# Nanobody variants against a Pantoea DUF1795 protein

The target was a DUF1795 domain-containing protein from Pantoea.

Target sequence: MNFTQFEARVRQWPAISFTTIILSRHHTDYEIYAIDDSSAVKTRLYLCQADNENHASLLIKQFTFWLMKINAAQRAGQEEKGSTEIPLLSE

Starting nanobody, numbered sequentially rather than by an antibody scheme: QLQLVESGGGLVQAGGSMRLSCAASRNIENYIVGWHRQAPGKQRELVAKIFEEYALYADSVKGRFTISRDNTKNTVYLQMNSLKVEDTAVYYCMARYIYSLEQYWGQGTQVTVSS

Modelled complex:
């Protein structure tokens, strides 16, 4: 998953400012999610599966970095919520 | 265990400035570090958080507050400008290791903005 794909997936997410990237581990499955830290209901957004624990660690750091980057860019470019260029990527 | 100690709070007039510090007991690489605040009778809310060179802010403080970090001192700062009475709260430093759900909290520092 590259930055453009990540941004398109996360842009559908209403709570991007309060989002945390986590690893969910079941047996041999390493799944990476975004979770909404802003609500009592910890809703999840599936991002991808990692091949192993080391790969998962690299992905978590990269996605955390990308999430912060998207938030910083959105703040700089927005006067009012909603109708910006960001909603144009996927609906 | 990561320990966080806030300092720099106090009384300030509206329109004034104040800088909070959050000293960590060890290296904060791979931690998201942030500031939350809780006013009387309200829920604790995110103010700002930083990871590496990127920061994000609550809408209520955008353009007035700046979060920064000094890795050589394991310290995160919150520069608060153009303070308003509604910024009055206890400010808490929080850190989360990016590979864990465990959060570490400081004891808080009071900020009081008088009109």
């Amino acid at each position: 998953m590259n930055f453009t794909q990540f941004e398109a997936r996360v842009r559908q997410w209403p709570a991007i400012s309060f989002t945390t990237i986590i690893l969910s581990r079941h047996h041999t499955d390493y799944e990476i999610y975004a979770i909404d830290d802003s609500s009592a209901v910890k809703t999840r957004l599936y991002l991808c599966q990692a091949d192993n624990e080391n790969h998962a660690s690299l992905l978590i750091k990269q996605f955390t970095f990308w999430l912060m980057k998207i938030n910083a860019a959105q703040r700089a470019g927005q006067e009012e919520k909603g109708s910006t260029e960001i909603p144009l990527l996927s609906e | 265990q990561l320990q966080l100690v806030e300092s720099g709070g106090g009384l300030v007039q509206a329109g004034g400035s104040m800088r909070l510090s959050c000293a960590a007991s060890r290296n904060i690489e791979n931690y998201i570090v942030g500031w939350h605040r809780q006013a009387p009778g309200k829920q604790r809310e995110l103010v700002a958080k930083i990871f590496e060179e990127y920061a994000l802010y609550a809408d209520s403080v955008k353009g007035r507050f700046t979060i920064s970090r000094d890795n050589t001192k394991n310290t995160v700062y919150l520069q608060m400008n153009s303070l308003k009475v509604e910024d009055t709260a206890v400010y808490y430093c929080m850190a989360r290791y990016i590979y864990s759900l465990e959060q570490y909290w400081g004891q808080g520092t009071q900020v009081t903005v008088s009109s």

All structures and effects on binding described here were inferred by computation, and none was measured.

## CDR2 and CDR3

The first mutant combined two binder edits, Tyr54 to Val in CDR2 and Tyr99 to Asn in CDR3. Tyr54 had rested against the target's Phe65, Met68 and Lys69, while Tyr99 had touched target Ser57 and Ile60 and hydrogen-bonded to the Ser57 backbone. The mutant was a better predicted binder than the start and became the current lead.

In a shifted pose, Val54 kept the same partners and Asn99 kept Ile60. The binder's Ile98 also reached Ile60, and its Leu101 gained target Thr20 and Asp37. Smaller side chains may have let CDR3 settle more closely, although neither edit could be credited alone.

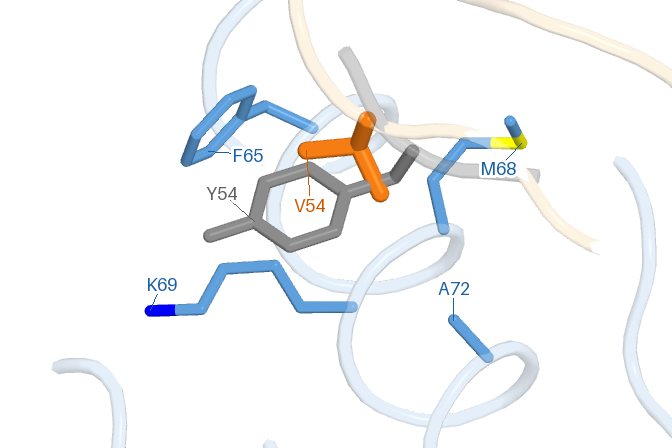
Tyr54 to Val beside target Phe65, Met68, Lys69 and Ala72, with the old side chain in gray, the new one in orange and target residues in blue. Dashes in these pictures mark polar contacts in a single prediction; the text goes by what most predictions agree on, which may be fewer bonds.

Ile98 to Phe changed a CDR3 residue that lay against the target's helical Ile60, Lys61 and Thr64. The predicted effect was strongly negative. Phe98 touched Ser57, Ile60 and Lys61 but missed Thr64, and the nanobody moved. Its Glu29 lost a salt bridge to Lys61, and its Arg96 and Leu101 both left target Thr20. The rigid ring probably could not occupy the space that suited a branched aliphatic chain.

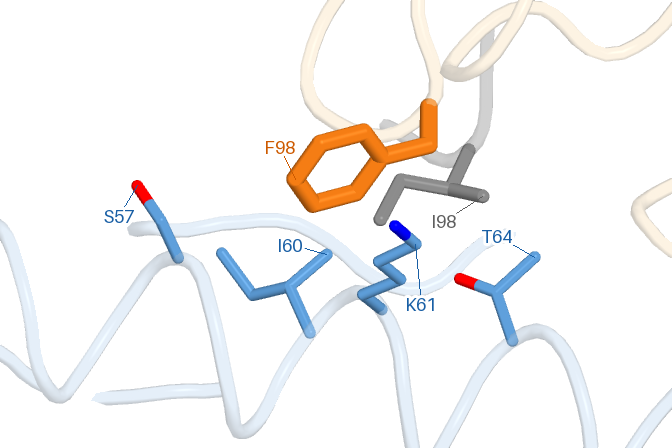
Ile98 to Phe, with target Ser57, Ile60, Lys61 and Thr64.

Val54 to Phe put a ring where valine had met target Phe65, Met68 and Lys69. This mutant underperformed the current lead by a wide margin in silico, and no reliable binding arrangement emerged. Size alone was an incomplete explanation, because the starting design had accommodated tyrosine here. Perhaps the shifted pose of the current lead left less room for a ring.

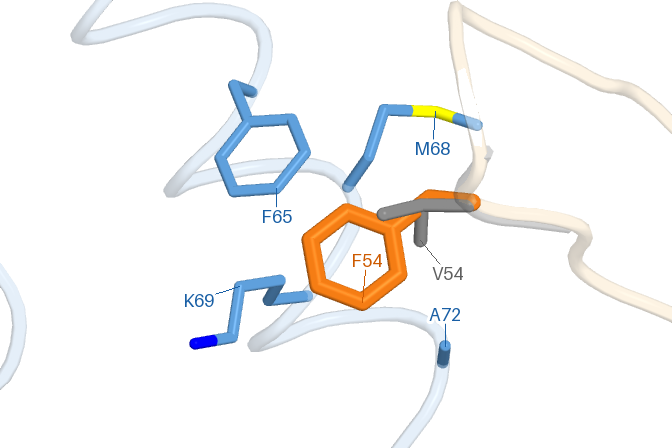
Val54 to Phe, overlaid on the earlier design's pose, with target Phe65, Met68, Lys69 and Ala72.

## CDR1 and CDR2 around target Thr64 and Met68

In CDR1, Ile32 to Leu rearranged a side chain that sat on target Thr64. The result was a much poorer predicted binder. The pose changed, and Leu32 only grazed target Met68. Since the two side chains are isomers, the likely issue was shape: isoleucine branches next to the backbone, whereas leucine carries its bulk farther out.

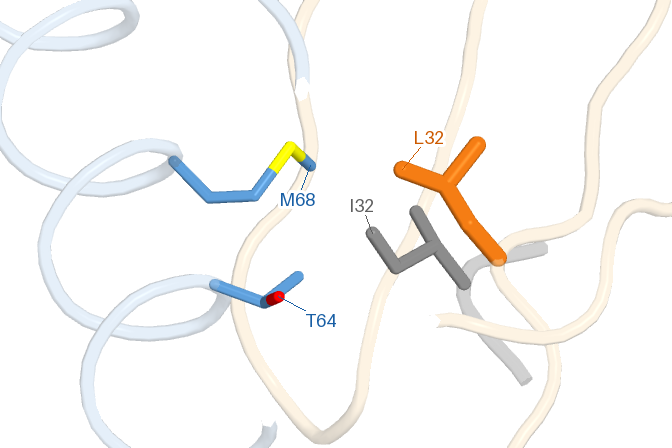
Ile32 to Leu, with target Thr64 and Met68.

Ile50 to Leu made the same exchange in CDR2, at a residue in only glancing contact with target Met68. Its predicted effect was large and negative. Leu50 still brushed Met68, but the binder's Glu29 lost its salt bridge to target Lys61, and its Glu52 came away from target Phe65. Ile50 may have mattered mainly by supporting the loops that made those contacts.

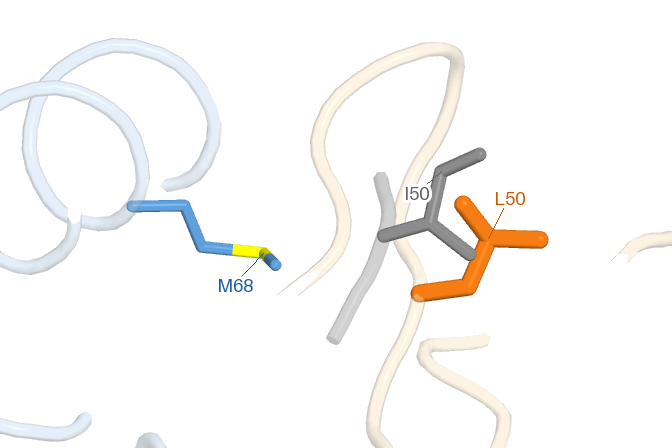
Ile50 to Leu, with target Met68.

Ile32 to Tyr placed a large aromatic side chain at the contact with target Thor64. In silico, the mutant heavily underperformed the current lead. It could not be placed on the target with confidence, so its contacts were unknown. Together with the leucine result, this suggested a site sensitive to side-chain shape.

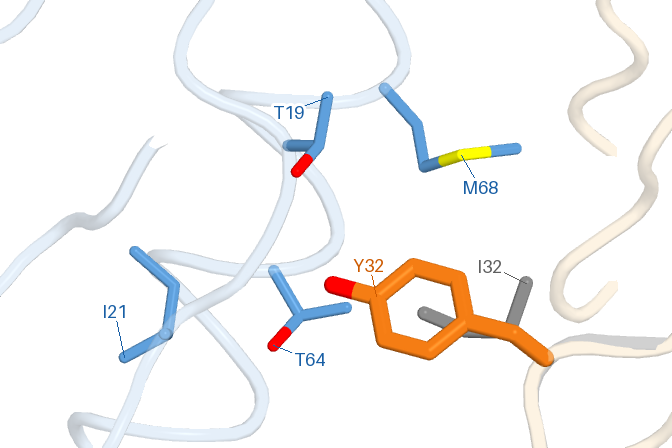
Ile32 to Tyr, overlaid on the earlier design's pose, with target Thr19, Ile21, Thr64 and Met68.

The next mutant paired Phe51 to Arg with Glu52 to Asp. Phe51 had spread across target Thr64, Phe65 and Met68, and Glu52 had leaned on Phe65. The pair made a far poorer predicted binder, with no dependable pose. Arginine would bring a charge onto a largely nonpolar patch, and aspartate would offer a shorter chain for packing. Either or both could have been responsible.

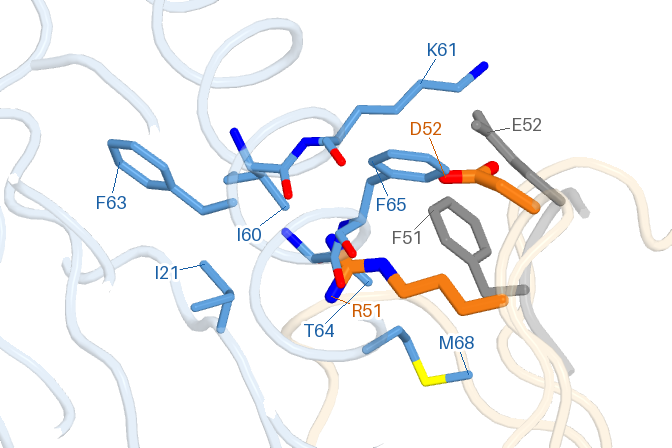
Phe51 to Arg and Glu52 to Asp, overlaid on the earlier design's pose, with target Ile21, Ile60, Lys61, Phe63, Thr64, Phe65 and Met68.

## The margins of the interface

Gln103 to Asn shortened a CDR3 residue that had only skimmed target Asp37. The predicted effect was positive, and the edit was carried into the current lead. Asn103 had no stable contact with the target, but the binder's Arg96 now formed a salt bridge with Asp37. The shorter amide may have left room for those opposite charges to meet.

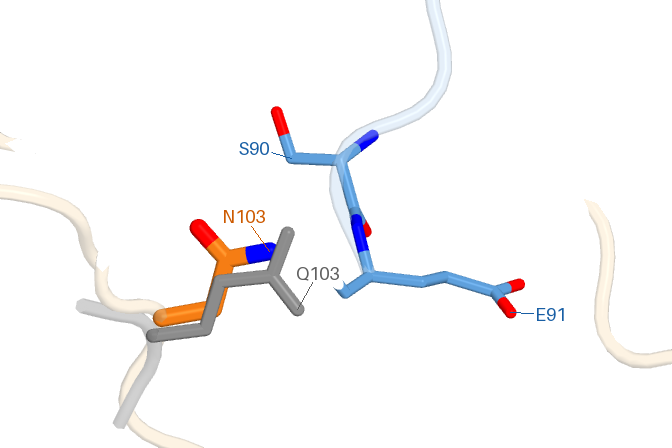
Gln103 to Asn, with the old binder overlaid on the new pose and target Ser90 and Glu91 drawn.

Val33 to Met in CDR1 and Tyr97 to Arg in CDR3 came together, at positions that had made no lasting contact with the target. This mutant outperformed the current lead in silico and replaced it. Neither new residue engaged the target steadily, although the binder's Leu56 gained a contact with target Met68. An indirect effect on loop shape was plausible, but the contacts did not establish the mechanism or which edit mattered.

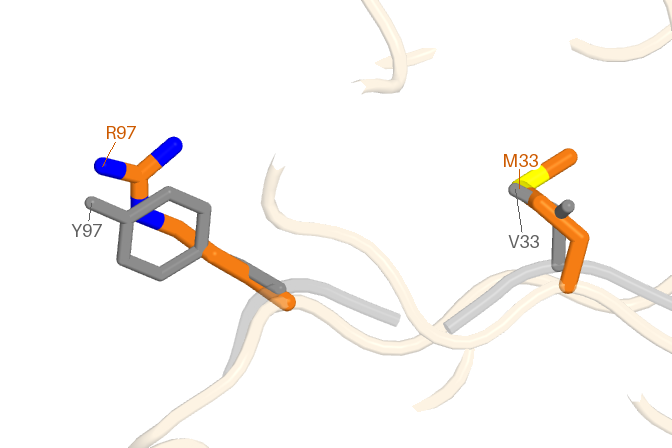
Val33 to Met and Tyr97 to Arg, with no target residue near enough to be drawn.

## Across the target's helical and strand surfaces

Val54 to Trp and Leu101 to Trp enlarged two separate contact points. Val54 had faced the target's helical Phe65, Met68 and Lys69, while Leu101 had covered its strand residues Thr20 and Ile22 and its loop residue Asp37. The predicted effect was sharply negative, and the modelled complex was too uncertain to interpret. One or both indole rings may have been too bulky for the fit.

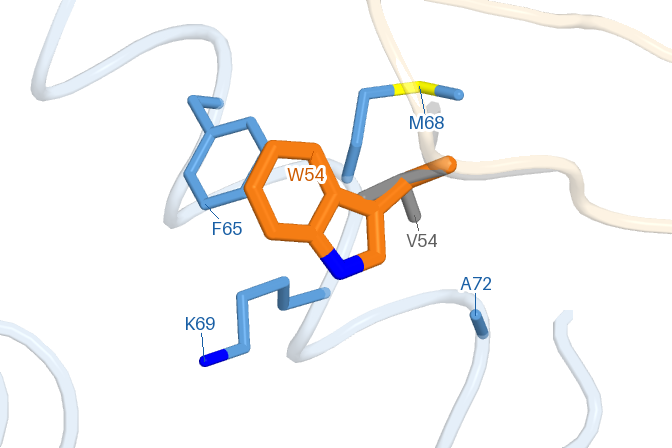
Val54 to Trp, overlaid on the earlier design's pose, with target Phe65, Met68, Lys69 and Ala72.

Asn99 to Leu exchanged an amide for a hydrocarbon of similar size. In the current lead, Asn99 by now made a backbone-to-backbone hydrogen bond with target Ile21, hydrogen-bonded to the backbone of target Leu23, and nestled against Leu23 and Ile60. The mutant was a much poorer predicted binder.

Leu99 still touched Leu23 and Ile60, but the hydrogen bonds disappeared, the pose moved, and the binder's Leu101 lost target Ile22. An exposed strand backbone offers polar groups that leucine's side chain cannot satisfy, so asparagine had probably helped hold CDR3 in register.

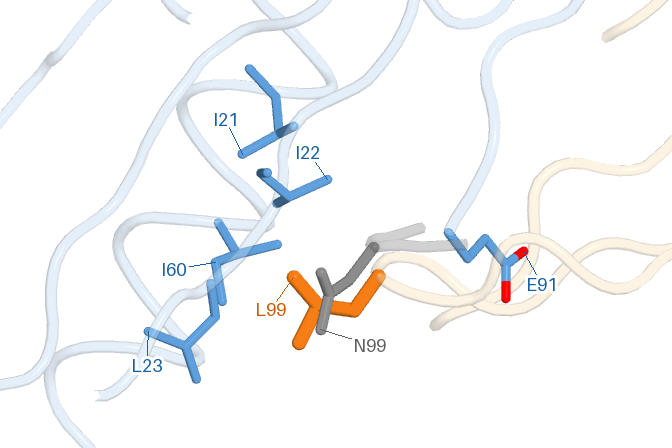
Asn99 to Leu, with target Ile21, Ile22, Leu23, Ile60 and Glu91.

Ile98 to Tyr altered the residue lying against target Ile60, Lys61 and Thor64. This mutant greatly underperformed in silico. Tyr98 gained a hydrogen bond to target Ser57 and kept Ile60 and Lys61, but like phenylalanine it missed Thr64. The binder's Glu29 lost its salt bridge to Lys61, and its Asn99 lost both Ile60 and the bond to the Leu23 backbone. The new hydrogen bond apparently could not repay the disruption around the ring.

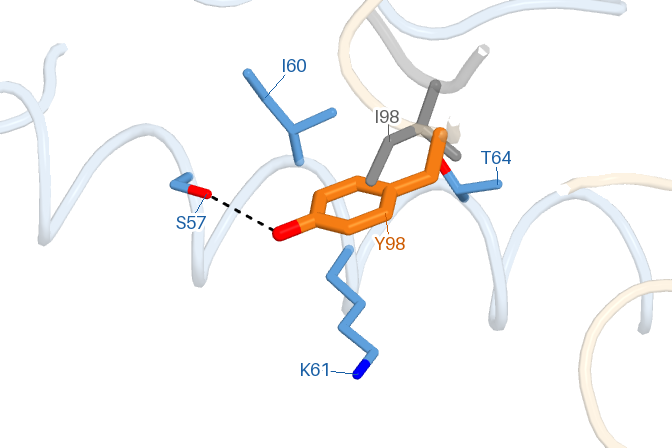
Ile98 to Tyr, with target Ser57, Ile60, Lys61 and Thr64.

## CDR1 and CDR2 from target Lys61 to Ala76

Ile32 to Thr was combined with Leu56 to Trp. Ile32 had contacted target Thr64, and Leu56 had lain along target Met68, Ala72 and Ala76. Their joint predicted effect was strongly negative, and no well-defined pose was found. Threonine kept the branch near the backbone but was smaller and more polar, while tryptophan demanded more space than leucine. Either change might have spoiled the fit.

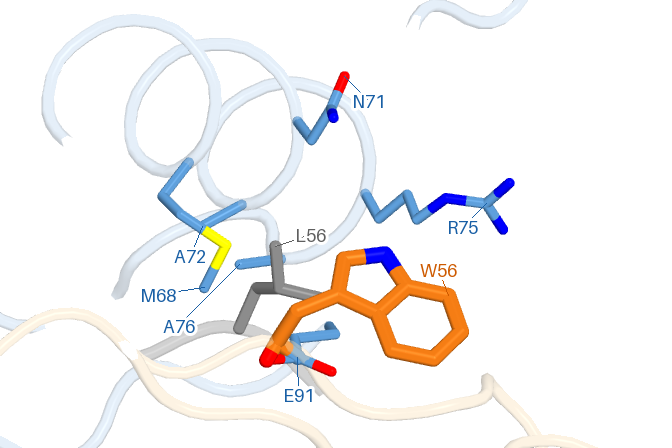
Leu56 to Trp, with target Met68, Asn71, Ala72, Arg75, Ala76 and Glu91.

Ile32 to Leu then recurred at the contact with target Thr64, this time in a nanobody carrying Met33, Arg97 and Asn103. It gave a poorer predicted binder than the current lead, though the penalty was smaller than before. Leu32 retained Thr64, so the contacts did not explain the decline. A subtler mismatch in shape was possible.

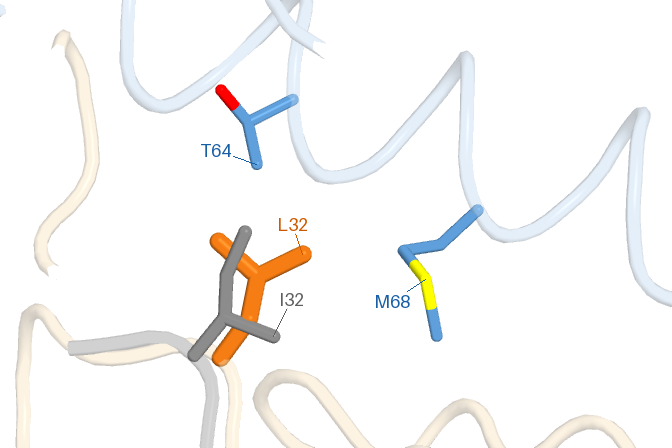
Ile32 to Leu beside target Thr64 and Met68.

Another mutant carried Asn30 to Ser and Glu52 to Asn. Asn30 had hydrogen-bonded to target Lys61, and Glu52 had rested on target Phe65. In silico it underperformed by a large margin. Ser30 scarcely reached Lys61, whereas Asn52 still met Phe65. Serine may have been too short for the hydrogen bond, and removing a negative charge near Lys61 could also have contributed.

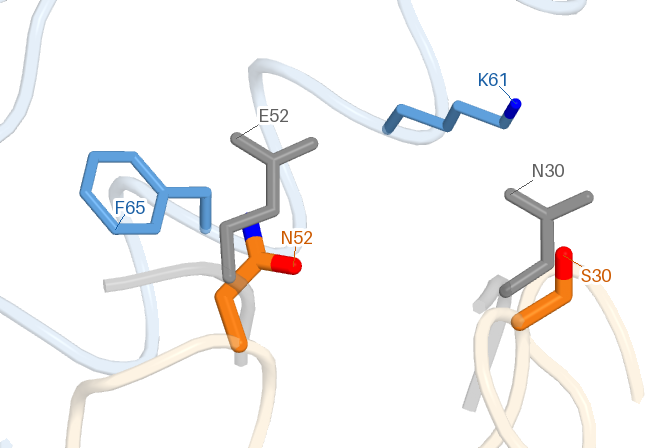
Glu52 to Asn and Asn30 to Ser, with target Lys61 and Phe65.

## CDR3 at the target's strand and Asp37

Arg96 to Thr and Asn99 to Val changed two polar CDR3 residues. Arg96 had formed the salt bridge with target Asp37, and Asn99 had bonded to the target backbone at Ile21 and Leu23. The mutant was a far poorer predicted binder. Thr96 made no stable contact, and Val99 only brushed target Ser57 and Ile60. As the pose shifted, the binder's Ile98 lost Thr64 and its Leu101 lost Asp37. Losing the polar anchors probably displaced CDR3, though the share of each edit was unknown.

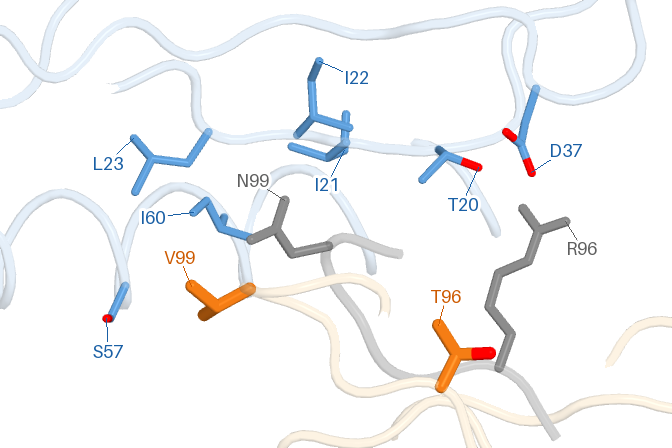
Asn99 to Val and Arg96 to Thr, with target Thr20, Ile21, Ile22, Leu23, Asp37, Ser57 and Ile60.

## The whole interface

The best design overall carried Val33 to Met, Tyr54 to Val, Tyr97 to Arg, Tyr99 to Asn and Gln103 to Asn. It was a far better predicted binder than the start, and its interface was modelled with confidence.

Final sequence: QLQLVESGGGLVQAGGSMRLSCAASRNIENYIMGWHRQAPGKQRELVAKIFEEVALYADSVKGRFTISRDNTKNTVYLQMNSLKVEDTAVYYCMARRINSLENYWGQGTQVTVSS

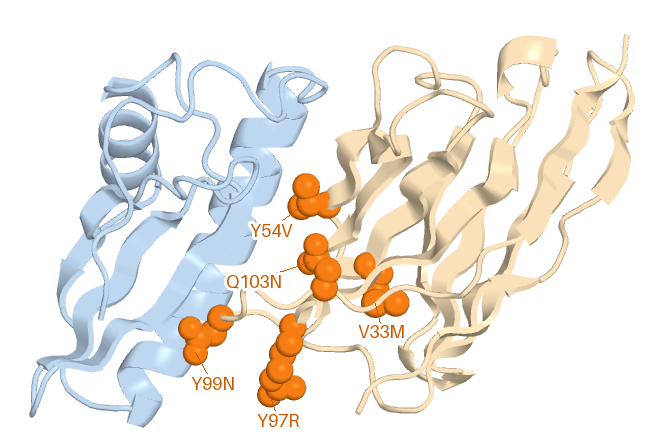
The final complex, with the target in pale blue, the binder in pale orange and side chains that differ from the start as orange spheres.

Along the target's helical surface, the predictions favored aliphatic binder residues, Ile32, Val54, Leu56 and Ile98, around the aromatic Phe51 on target Thr64, Phe65 and Met68. They also favored specific polar partners: Glu29 and Asn30 for target Lys61, Arg96 for target Asp37, and the small amide of Asn99 for the target's strand backbone, with Leu101 covering target Thr20 and Ile22 alongside. At the margins, they preferred Ile50, Asn103 and the pair of Met33 and Arg97, probably for indirect reasons.

Single edits argued against aromatic rings at binder positions 32 and 98, phenylalanine in place of Val54, and leucine at 32, 50 or 99. Evidence against added bulk at 56 and 101, a charge at 51, or shorter side chains at 30, 52 and 96 came only from paired edits and was less certain. Overall, the predictions favored closely fitting nonpolar side chains that left the neighboring hydrogen bonds and salt bridges intact.